Biochemist: Our target is BaiE, a bile acid 7-alpha dehydratase from Actinomycetes, perhaps only one domain of it. The binder is a 76-residue minibinder.
Target sequence: MDLEAVAAISRLKYAYLRALDTKHWDEFADTLLPDATASYGEHLTFDSRDAVVEFMRTSLGPQTITEHHCGHPEIDVDGDTATGRWYLSDLVLIPEHDMALRGAAFYSDRYARGPDGRWRIAHTGYERTFEAVMSLADIPSFRLTAHP
Starting binder: SLVEALVKHLSFMEKLYLLNLLKKADDDDDDSEDKVYEFISKFVDNIDDSDVDLSDVDRMDIKDFFEEFWRLFYKQ

Co-folded model of the target and the binder:
């Protein structure tokens, strides 16, 4: 097991999700290879970094709050390439529309280490184990007291 | 209906993608309009035992579809 590569890939994945949840799109883009591919559903696939970034930026606007937690990594390193599986737990809040989504998924990722020695995402995609939508109007005691 | 089938079978993120395309198409973005028809036609082609077919896509009014899809998505 290449423990240094596993640690670097783990930090890469954490940066991807942190940048997503904080809407730091330049940092988000830097986690992906220019020709990275992505799949976020059977009908939702992308064949470039720029397409993934545009999708996320336009779909998760400033009024949408997201929280993505990943864990339980199963990372296999083979030279300058690697695969990773991650458990995802996520929350999406759209308070303007009284909407909350709670769900879980498994990521299946591919990573590559470039000539600069940095690991980046070559492919990322997940399959949901469940997702559920709730109305915040049904939970009036749920009040945002700190927000981005 | 076509809208009901999409809301029933698409994931949350797939619905967000379609919603954004519909909004742009409603604002007369021809690229987004083409992508709406492509997305929905592909969806209809892949659904077994659906109440909908490609003729429902051919008869679709983008503005009416966007309004109903938006309503069903946010009012679930």
């Amino acid at each position: 097991m290449d423990l240094e590569a596993v640690a670097a890939i783990s930090r890469l994945k954490y940066a991807y999700l942190r940048a997503l949840d904080t809407k730091h799109w330049d940092e988000f883009a830097d986690t992906l290879l220019p020709d990275a591919t992505a799949s976020y559903g059977e009908h939702l696939t992308f064949d470039s970094r720029d397409a993934v970034v545009e999708f996320m930026r336009t779909s998760l606007g400033p009024q949408t709050i997201t929280e993505h937690h990943c864990g339980h990594p199963e990372i296999d390193v083979d030279g300058d390439t690697a695969t990773g599986r991650w458990y995802l737990s996520d929350l999406v809040l759209i308070p303007e529309h009284d909407m909350a989504l709670r769900g879980a998924a498994f990521y299946s990722d591919r990573y590559a280490r470039g000539p600069d020695g940095r690991w980046r995402i070559a492919h990322t995609g997940y399959e949901r184990t469940f997702e559920a939508v709730m109305s915040l109007a049904d939970i009036p005691s749920f009040r945002l007291t700190a927000h981005p | 209906s076509l809208v009901e089938a999409l809301v029933k079978h698409l994931s949350f993120m797939e619905k967000l993608y379609l919603l954004n395309l519909l909004k742009k198409a409603d604002d007369d973005d021809d690229d987004s309009e083409d992508k709406v028809y492509e997305f929905i036609s592909k969806f209809v082609d892949n659904i077994d035992d659906s109440d909908v077919d490609l003729s429902d896509v051919d008869r679709m009014d983008i503005k009416d579809f966007f309004e109903e899809f938006w309503r069903l998505f946010y009012k679930q």
How does the starting design sit?

Structural biologist: Mostly through its helix 2. There, binder F12 covers target V92, M99, L101 and V133, and its backbone hydrogen-bonds to E131. M13 and Y17 meet target F55, with Y17 also on L44. E14 hydrogen-bonds to target E42 and H43. Around this core, L10, F39 and F43 lie against target H43, while W70, F73 and Y74 on helix 5 cover H97 and M99. Keep in mind that structures and rankings alike come from computation; nobody has measured binding here.

Biochemist: The first trial joins two helix 2 substitutions, E14Y + Y17L. How does the pair fare?

Structural biologist: It ranks far worse, so the starting design remains the working design. The model finds no reliable placement for either new side chain, so there are no new contacts to interpret. What is at stake is clear, though: E14's hydrogen bonds to target E42 and H43, and Y17's cover over L44 and F55. Tyrosine lacks glutamate's negative charge, which may matter, but the pair can't be split.

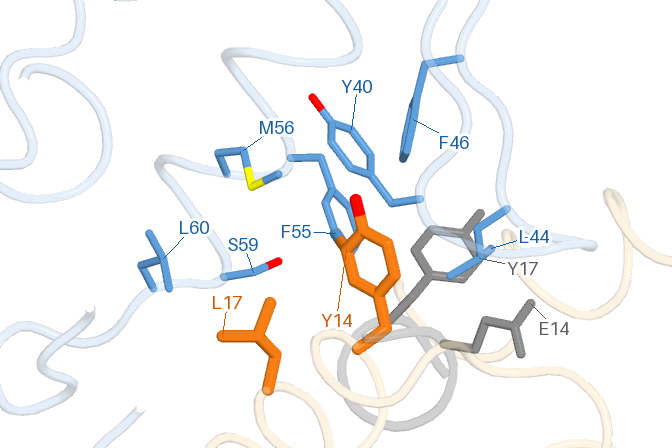
Binder substitutions E14Y and Y17L near target Y40, L44, F46, F55, M56, S59 and L60, with old side chains gray, new ones orange and target residues blue. Here and below, any dashes link polar atoms that lie close in one sampled model; only those that persist from model to model count as bonds in the text.

Biochemist: Next is F12V on helix 2 with F43Y on helix 3.

Structural biologist: The double substitution scores below the working design, which stays put. V12 keeps the backbone hydrogen bond to target E131 and still touches L101, but no longer reaches V92, M99 or V133. Y43 stays on target H43, as F43 did. Valine's smaller side chain probably fills the greasy pocket less well, though F43Y may contribute.

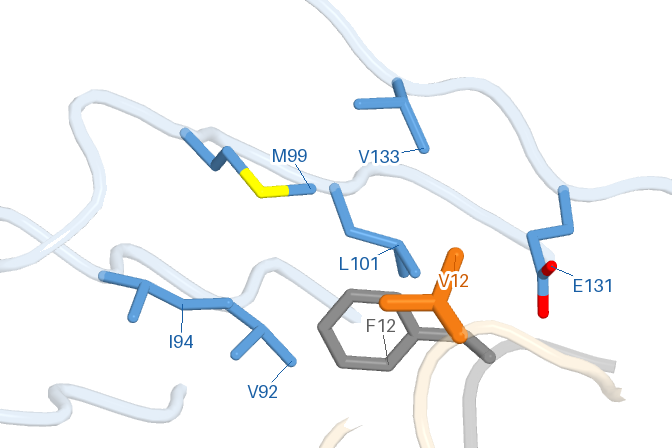
Binder substitution F12V beside target V92, I94, M99, L101, E131 and V133.

Biochemist: Then S11N, in the loop before helix 2, plus N46S on helix 3.

Structural biologist: Predicted binding is improved, and both substitutions enter the working design. S11 only grazes target Y40 and E131, whereas the N11 side chain hydrogen-bonds to the backbone of Y40. At position 46, asparagine has no steady contact and serine just reaches H43. M13 also gains target M56 and L16 gains S59, while F12 gives up M99. Asparagine's longer polar side chain plausibly helps, but this trial alone can't assign the credit.

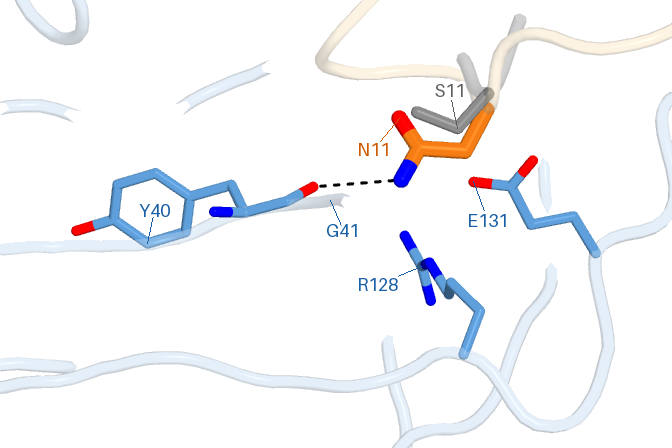
Binder substitution S11N beside target Y40, G41, R128 and E131.

Biochemist: From that new working design, what of N11L + Y17V?

Structural biologist: Predicted affinity decreases sharply, and neither substitution is kept. Again no trustworthy position emerges for the new side chains. The old ones did definite work: N11 hydrogen-bonded to the Y40 backbone, and Y17 covered target L44, F46 and F55. Leucine can't form a side-chain hydrogen bond, and valine is smaller than tyrosine and not aromatic. Either loss could be responsible.

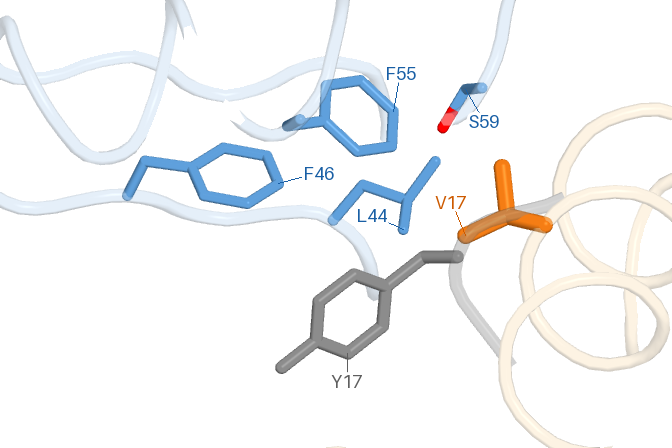
Binder substitution Y17V beside target L44, F46, F55 and S59.

Biochemist: Now V3A on helix 1 and Y74F on helix 5.

Structural biologist: Predicted binding is essentially unchanged, so the working design stands. Position 3 has no steady target contact with either residue. F74 covers target H97 and M99 just as Y74 did, which suggests that the ring matters here more than the hydroxyl.

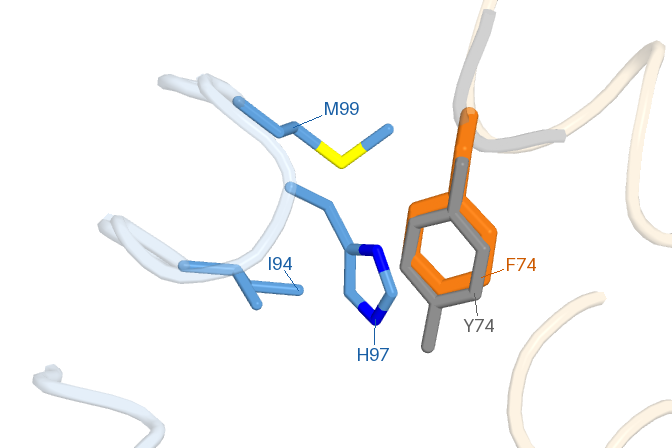
Binder substitution Y74F beside target I94, H97 and M99.

Biochemist: Consider N11H + E14V.

Structural biologist: This one ranks far worse and is dropped. H11 leaves the Y40 backbone and lies against target R128 instead. V14 keeps only L44, losing G41, H43 and the hydrogen bonds to the backbone of E42 and H43. The whole binder shifts, and F12 trades V92 for I94 and V133. Valine can't replace glutamate's polar contacts, a likely part of the drop, though H11 changes too.

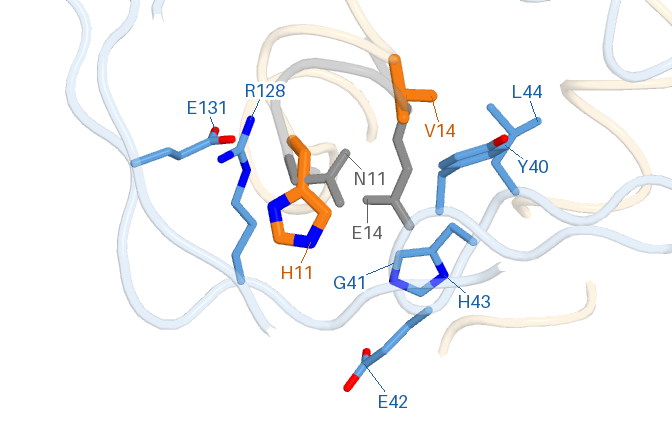
Binder substitutions N11H and E14V near target Y40, G41, E42, H43, L44, R128 and E131.

Biochemist: And F12L + E14I, both on helix 2?

Structural biologist: The pair falls far below the working design, which is retained. L12 touches target I94 and L101 but loses V92 and the backbone hydrogen bond to E131. I14, like V14 before it, holds only L44. The pose moves, and Y17 slips from L44 to T58. Leucine lacks an aromatic ring and isoleucine lacks a charge; both may cost something, in proportions we can't tell.

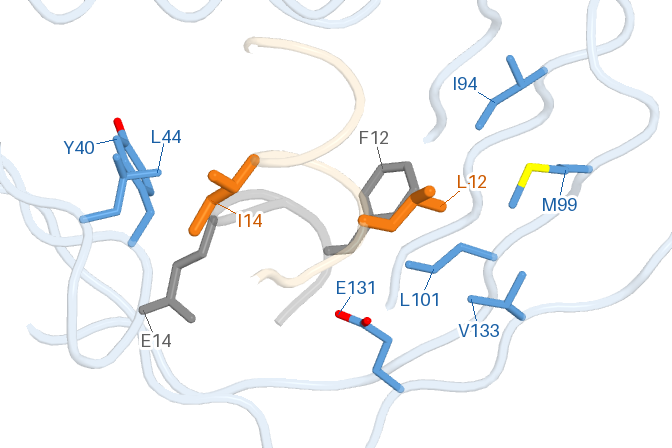
Binder substitutions F12L and E14I near target Y40, L44, I94, M99, L101, E131 and V133.

Biochemist: The next trial pairs E14V with F39A on helix 3.

Structural biologist: Predicted affinity decreases by a large margin, leaving the working design as it was. V14 once more keeps L44 alone, without the hydrogen bonds to target E42 and H43. A39 loses F39's contact with H43. The pose shifts, and M13 comes away from F55 and M56. Swapping an acid for a greasy side chain again looks costly, but alanine's small size may add to it.

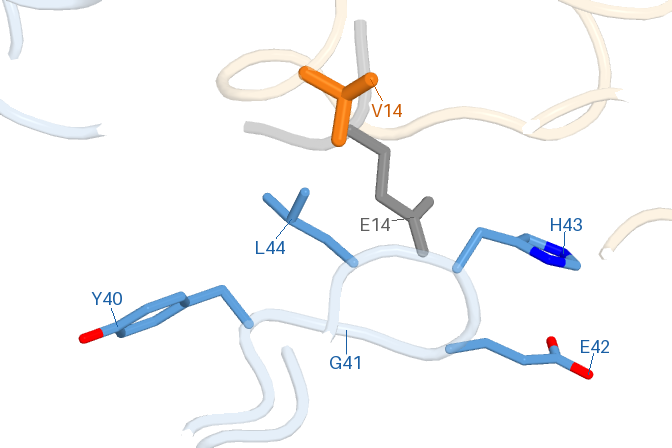
Binder substitution E14V beside target Y40, G41, E42, H43 and L44.

Biochemist: What about N11S in the loop, with F73P on helix 5?

Structural biologist: It ranks far worse, and the working design is kept. S11 just skims target Y40, G41 and E131, without N11's hydrogen bond. P73 loses F73's contact with M99, and binder F66 swings in to cover H97 and M99 as the pose shifts. Proline tends to disrupt helices, so it is a plausible culprit, but the trial doesn't separate the two.

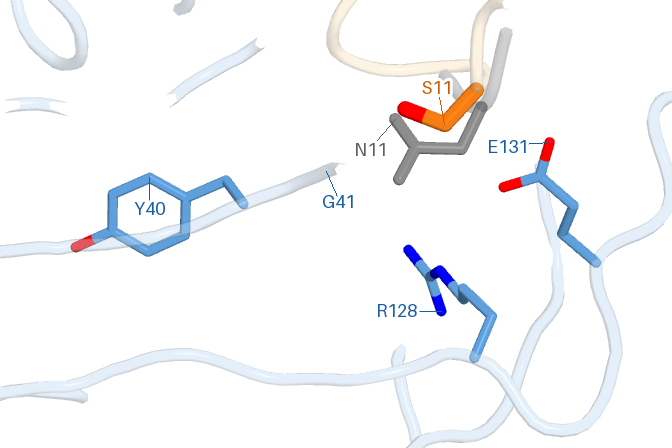
Binder substitution N11S beside target Y40, G41, R128 and E131.

Biochemist: Now L10T + F12V, neighbors at the start of helix 2.

Structural biologist: Predicted binding is strongly reduced, so neither is adopted. T10 has only a marginal contact with target H43, where L10 sat firmly. V12 retains L101 and the backbone hydrogen bond to E131 but loses V92. M13 also loses M56. Both new side chains are smaller, and threonine is more polar, so poorer greasy cover is the likely reason.

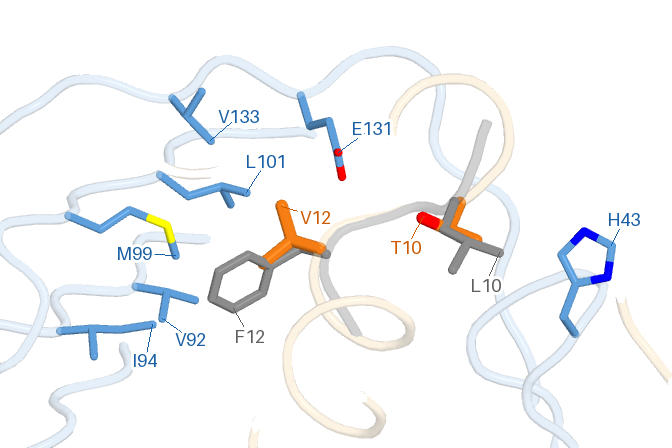
Binder substitutions L10T and F12V near target H43, V92, I94, M99, L101, E131 and V133.

Biochemist: Next, N20S on helix 2 and Y74Q on helix 5.

Structural biologist: The result scores below the working design, which doesn't change. S20 swaps N20's hydrogen bond to target S59 for one to the T58 backbone. Q74 makes only faint contact with H97 and M99, perhaps because glutamine has no aromatic ring. Elsewhere, N11 loses its hydrogen bond to Y40 and M13 leaves F55. The blame can't be divided.

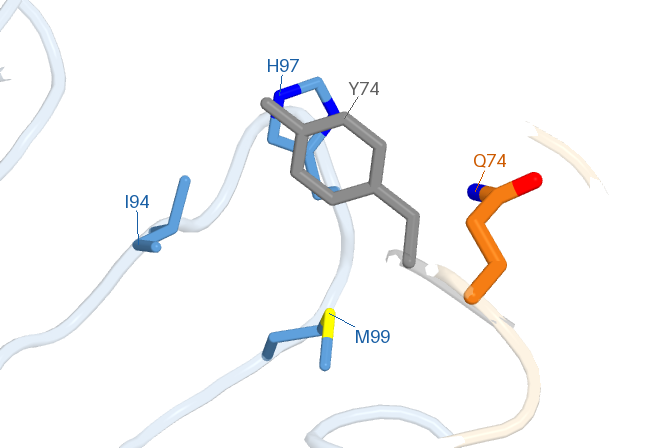
Binder substitution Y74Q beside target I94, H97 and M99.

Biochemist: Then F43Y + S46N, both on helix 3.

Structural biologist: It ranks worse, so F43 and S46 remain. Y43 stays against target H43, while N46 gives up S46's light contact with the same histidine. F12 even gains M99. These small changes don't really explain the drop. They do agree with the earlier gain when N46 became serine, though F43Y clouds the comparison.

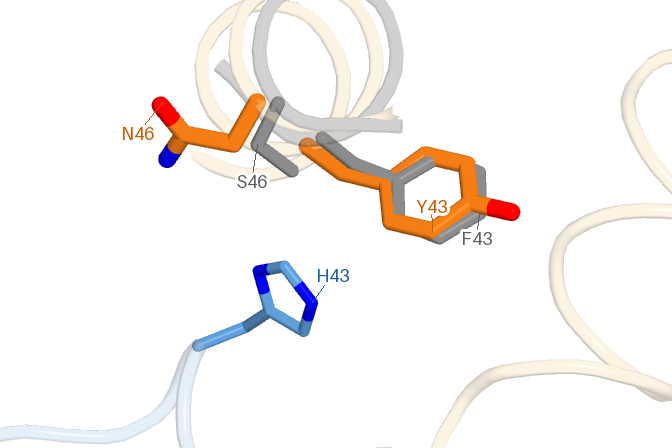
Binder substitutions F43Y and S46N beside target H43.

Biochemist: How about N11T + Y74F?

Structural biologist: Predicted affinity decreases, and the working design holds. T11 only brushes target Y40 and E131, losing the hydrogen bond to the Y40 backbone. F74 keeps both H97 and M99. Since Y74F made no real difference alongside V3A, the loss probably comes from position 11, where threonine's shorter side chain seems a poor stand-in for asparagine.

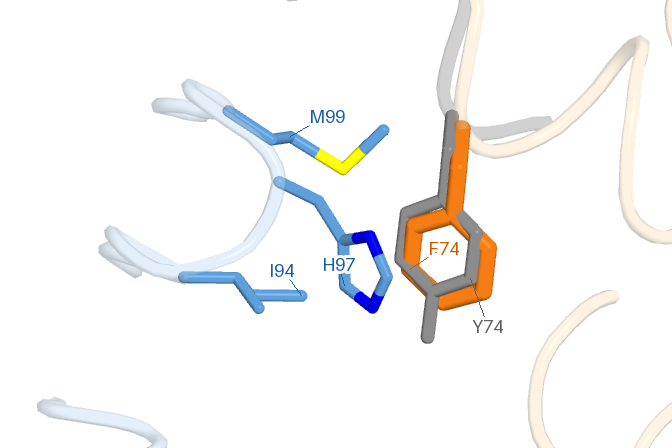
Binder substitution Y74F beside target I94, H97 and M99.

Biochemist: Back to helix 2, with M13L + N20Q.

Structural biologist: The pair ranks better, and both substitutions join S11N and N46S in the working design. L13 lies against target Y40 and F55, giving up M56. Q20 hydrogen-bonds to both T58 and S59, where N20 reached only S59. F12 gains I94, while E14 loses L44. Glutamine's extra length may help it serve both partners, but L13 could matter just as much.

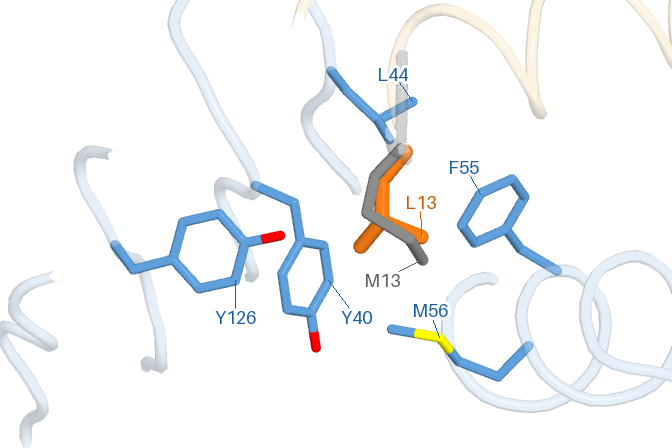
Binder substitution M13L beside target Y40, L44, F55, M56 and Y126.

Biochemist: On that updated working design, K42N on helix 3 with Y74F?

Structural biologist: Predicted binding stays level, so neither is carried forward. K42 has no steady target contact, and N42 merely grazes H43. F74 again covers H97 and M99, so its hydroxyl still looks dispensable.

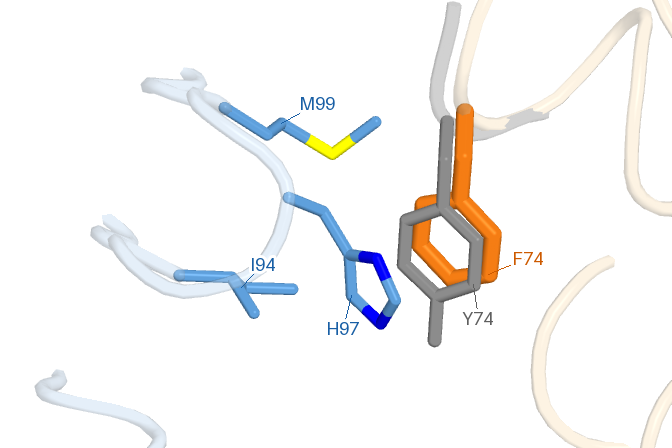
Binder substitution Y74F beside target I94, H97 and M99.

Biochemist: And L16M on helix 2, again with Y74F?

Structural biologist: It scores about even with the working design, which we keep. M16 holds target S59 as L16 did, and F74 retains H97 and M99. Leucine and methionine are both greasy and similar in size, which fits the flat result.

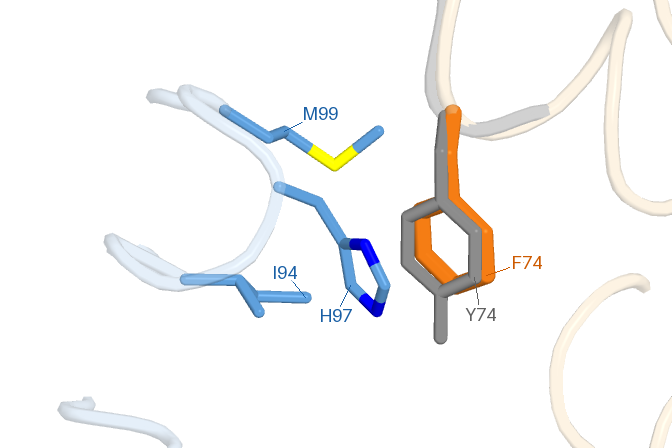
Binder substitution Y74F beside target I94, H97 and M99.

Biochemist: The next trial takes D28G, in a loop, with F66Y on helix 5.

Structural biologist: No meaningful difference in rank, and no update. Neither position has a steady target contact before or after, so the interface has little reason to respond.

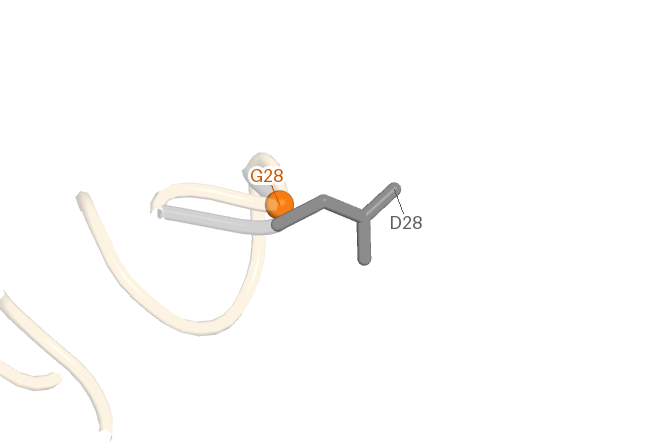
Binder substitution D28G, with no target residue close enough to be drawn.

Biochemist: Now L13I + Q20E on helix 2.

Structural biologist: Predicted affinity decreases greatly, and L13 and Q20 stay. I13 has only slight contact with target Y40, L44, F55 and Y126. E20 still touches T58 and S59 and hydrogen-bonds to H97, but its negative charge sits close to target E96. Repulsion between those like charges is a likely cost, alongside the weaker fit of I13.

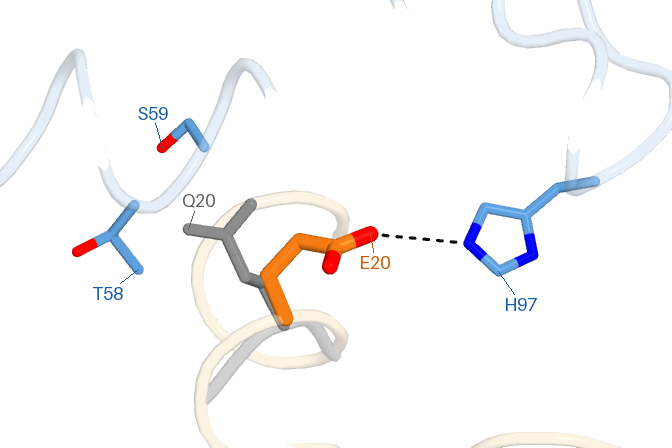
Binder substitution Q20E beside target T58, S59 and H97, with the old binder laid onto the new pose.

Biochemist: And F12M on helix 2 with F43W on helix 3?

Structural biologist: This ranks far worse, leaving the working design in place. M12 keeps L101 and the backbone hydrogen bond to E131, but loses target V92, I94 and M99. W43 remains on H43, yet L10 leaves that histidine, and E14 no longer lies against G41 or H43. Methionine, flexible and not aromatic, probably covers the pocket less well, though W43 may disturb its surroundings.

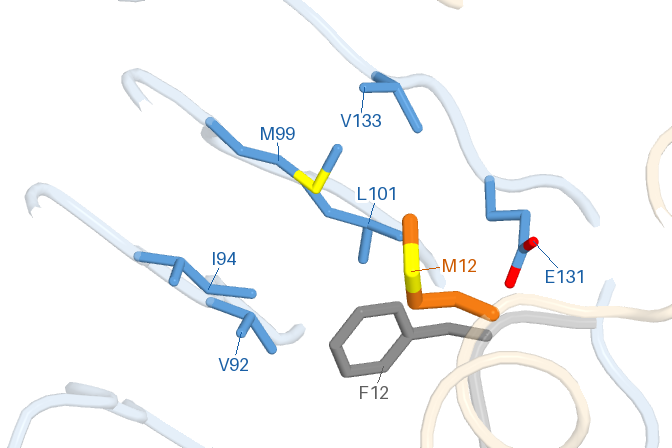
Binder substitution F12M beside target V92, I94, M99, L101, E131 and V133.

Biochemist: So which design finishes on top?

Structural biologist: The one carrying S11N, N46S, M13L and N20Q, which ranks far better than the starting design.
Final binder: SLVEALVKHLNFLEKLYLLQLLKKADDDDDDSEDKVYEFISKFVDSIDDSDVDLSDVDRMDIKDFFEEFWRLFYKQ

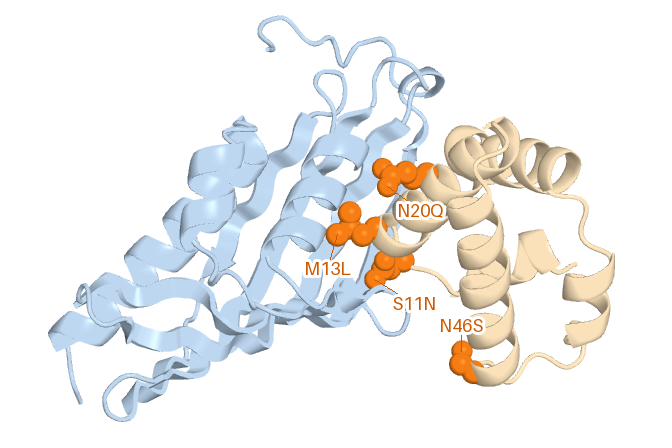
The whole final complex, with the target pale blue, the binder pale orange and the side chains that differ from the start as orange spheres.

Biochemist: What does this target want from a binder?

Structural biologist: The predictions favor a helix 2 that mixes greasy and polar side chains. Position 12 wants phenylalanine against target V92, I94, M99 and L101. Valine, leucine and methionine all rank lower, even when the backbone hydrogen bond to E131 survives. Position 14 wants glutamate for target E42 and H43; tyrosine, valine and isoleucine each come with a large drop. Y17 is best left aromatic over L44 and F55. These substitutions always came in pairs, so the pattern is stronger than any single trial.

At position 11, asparagine suits the Y40 backbone, and every replacement tried ranks lower. Position 13 favors leucine over isoleucine, and position 20 a neutral, longer amide near T58 and S59, not an acid beside E96; again, partners blur the credit. Around the rim, keep greasy cover on H43 from L10, F39 and F43, and an aromatic ring at position 74 over H97 and M99, where phenylalanine serves as well as tyrosine. Avoid proline at 73, with the caution that it was tried only alongside N11S. Positions without target contact, such as 3 and 28, seem to offer little either way.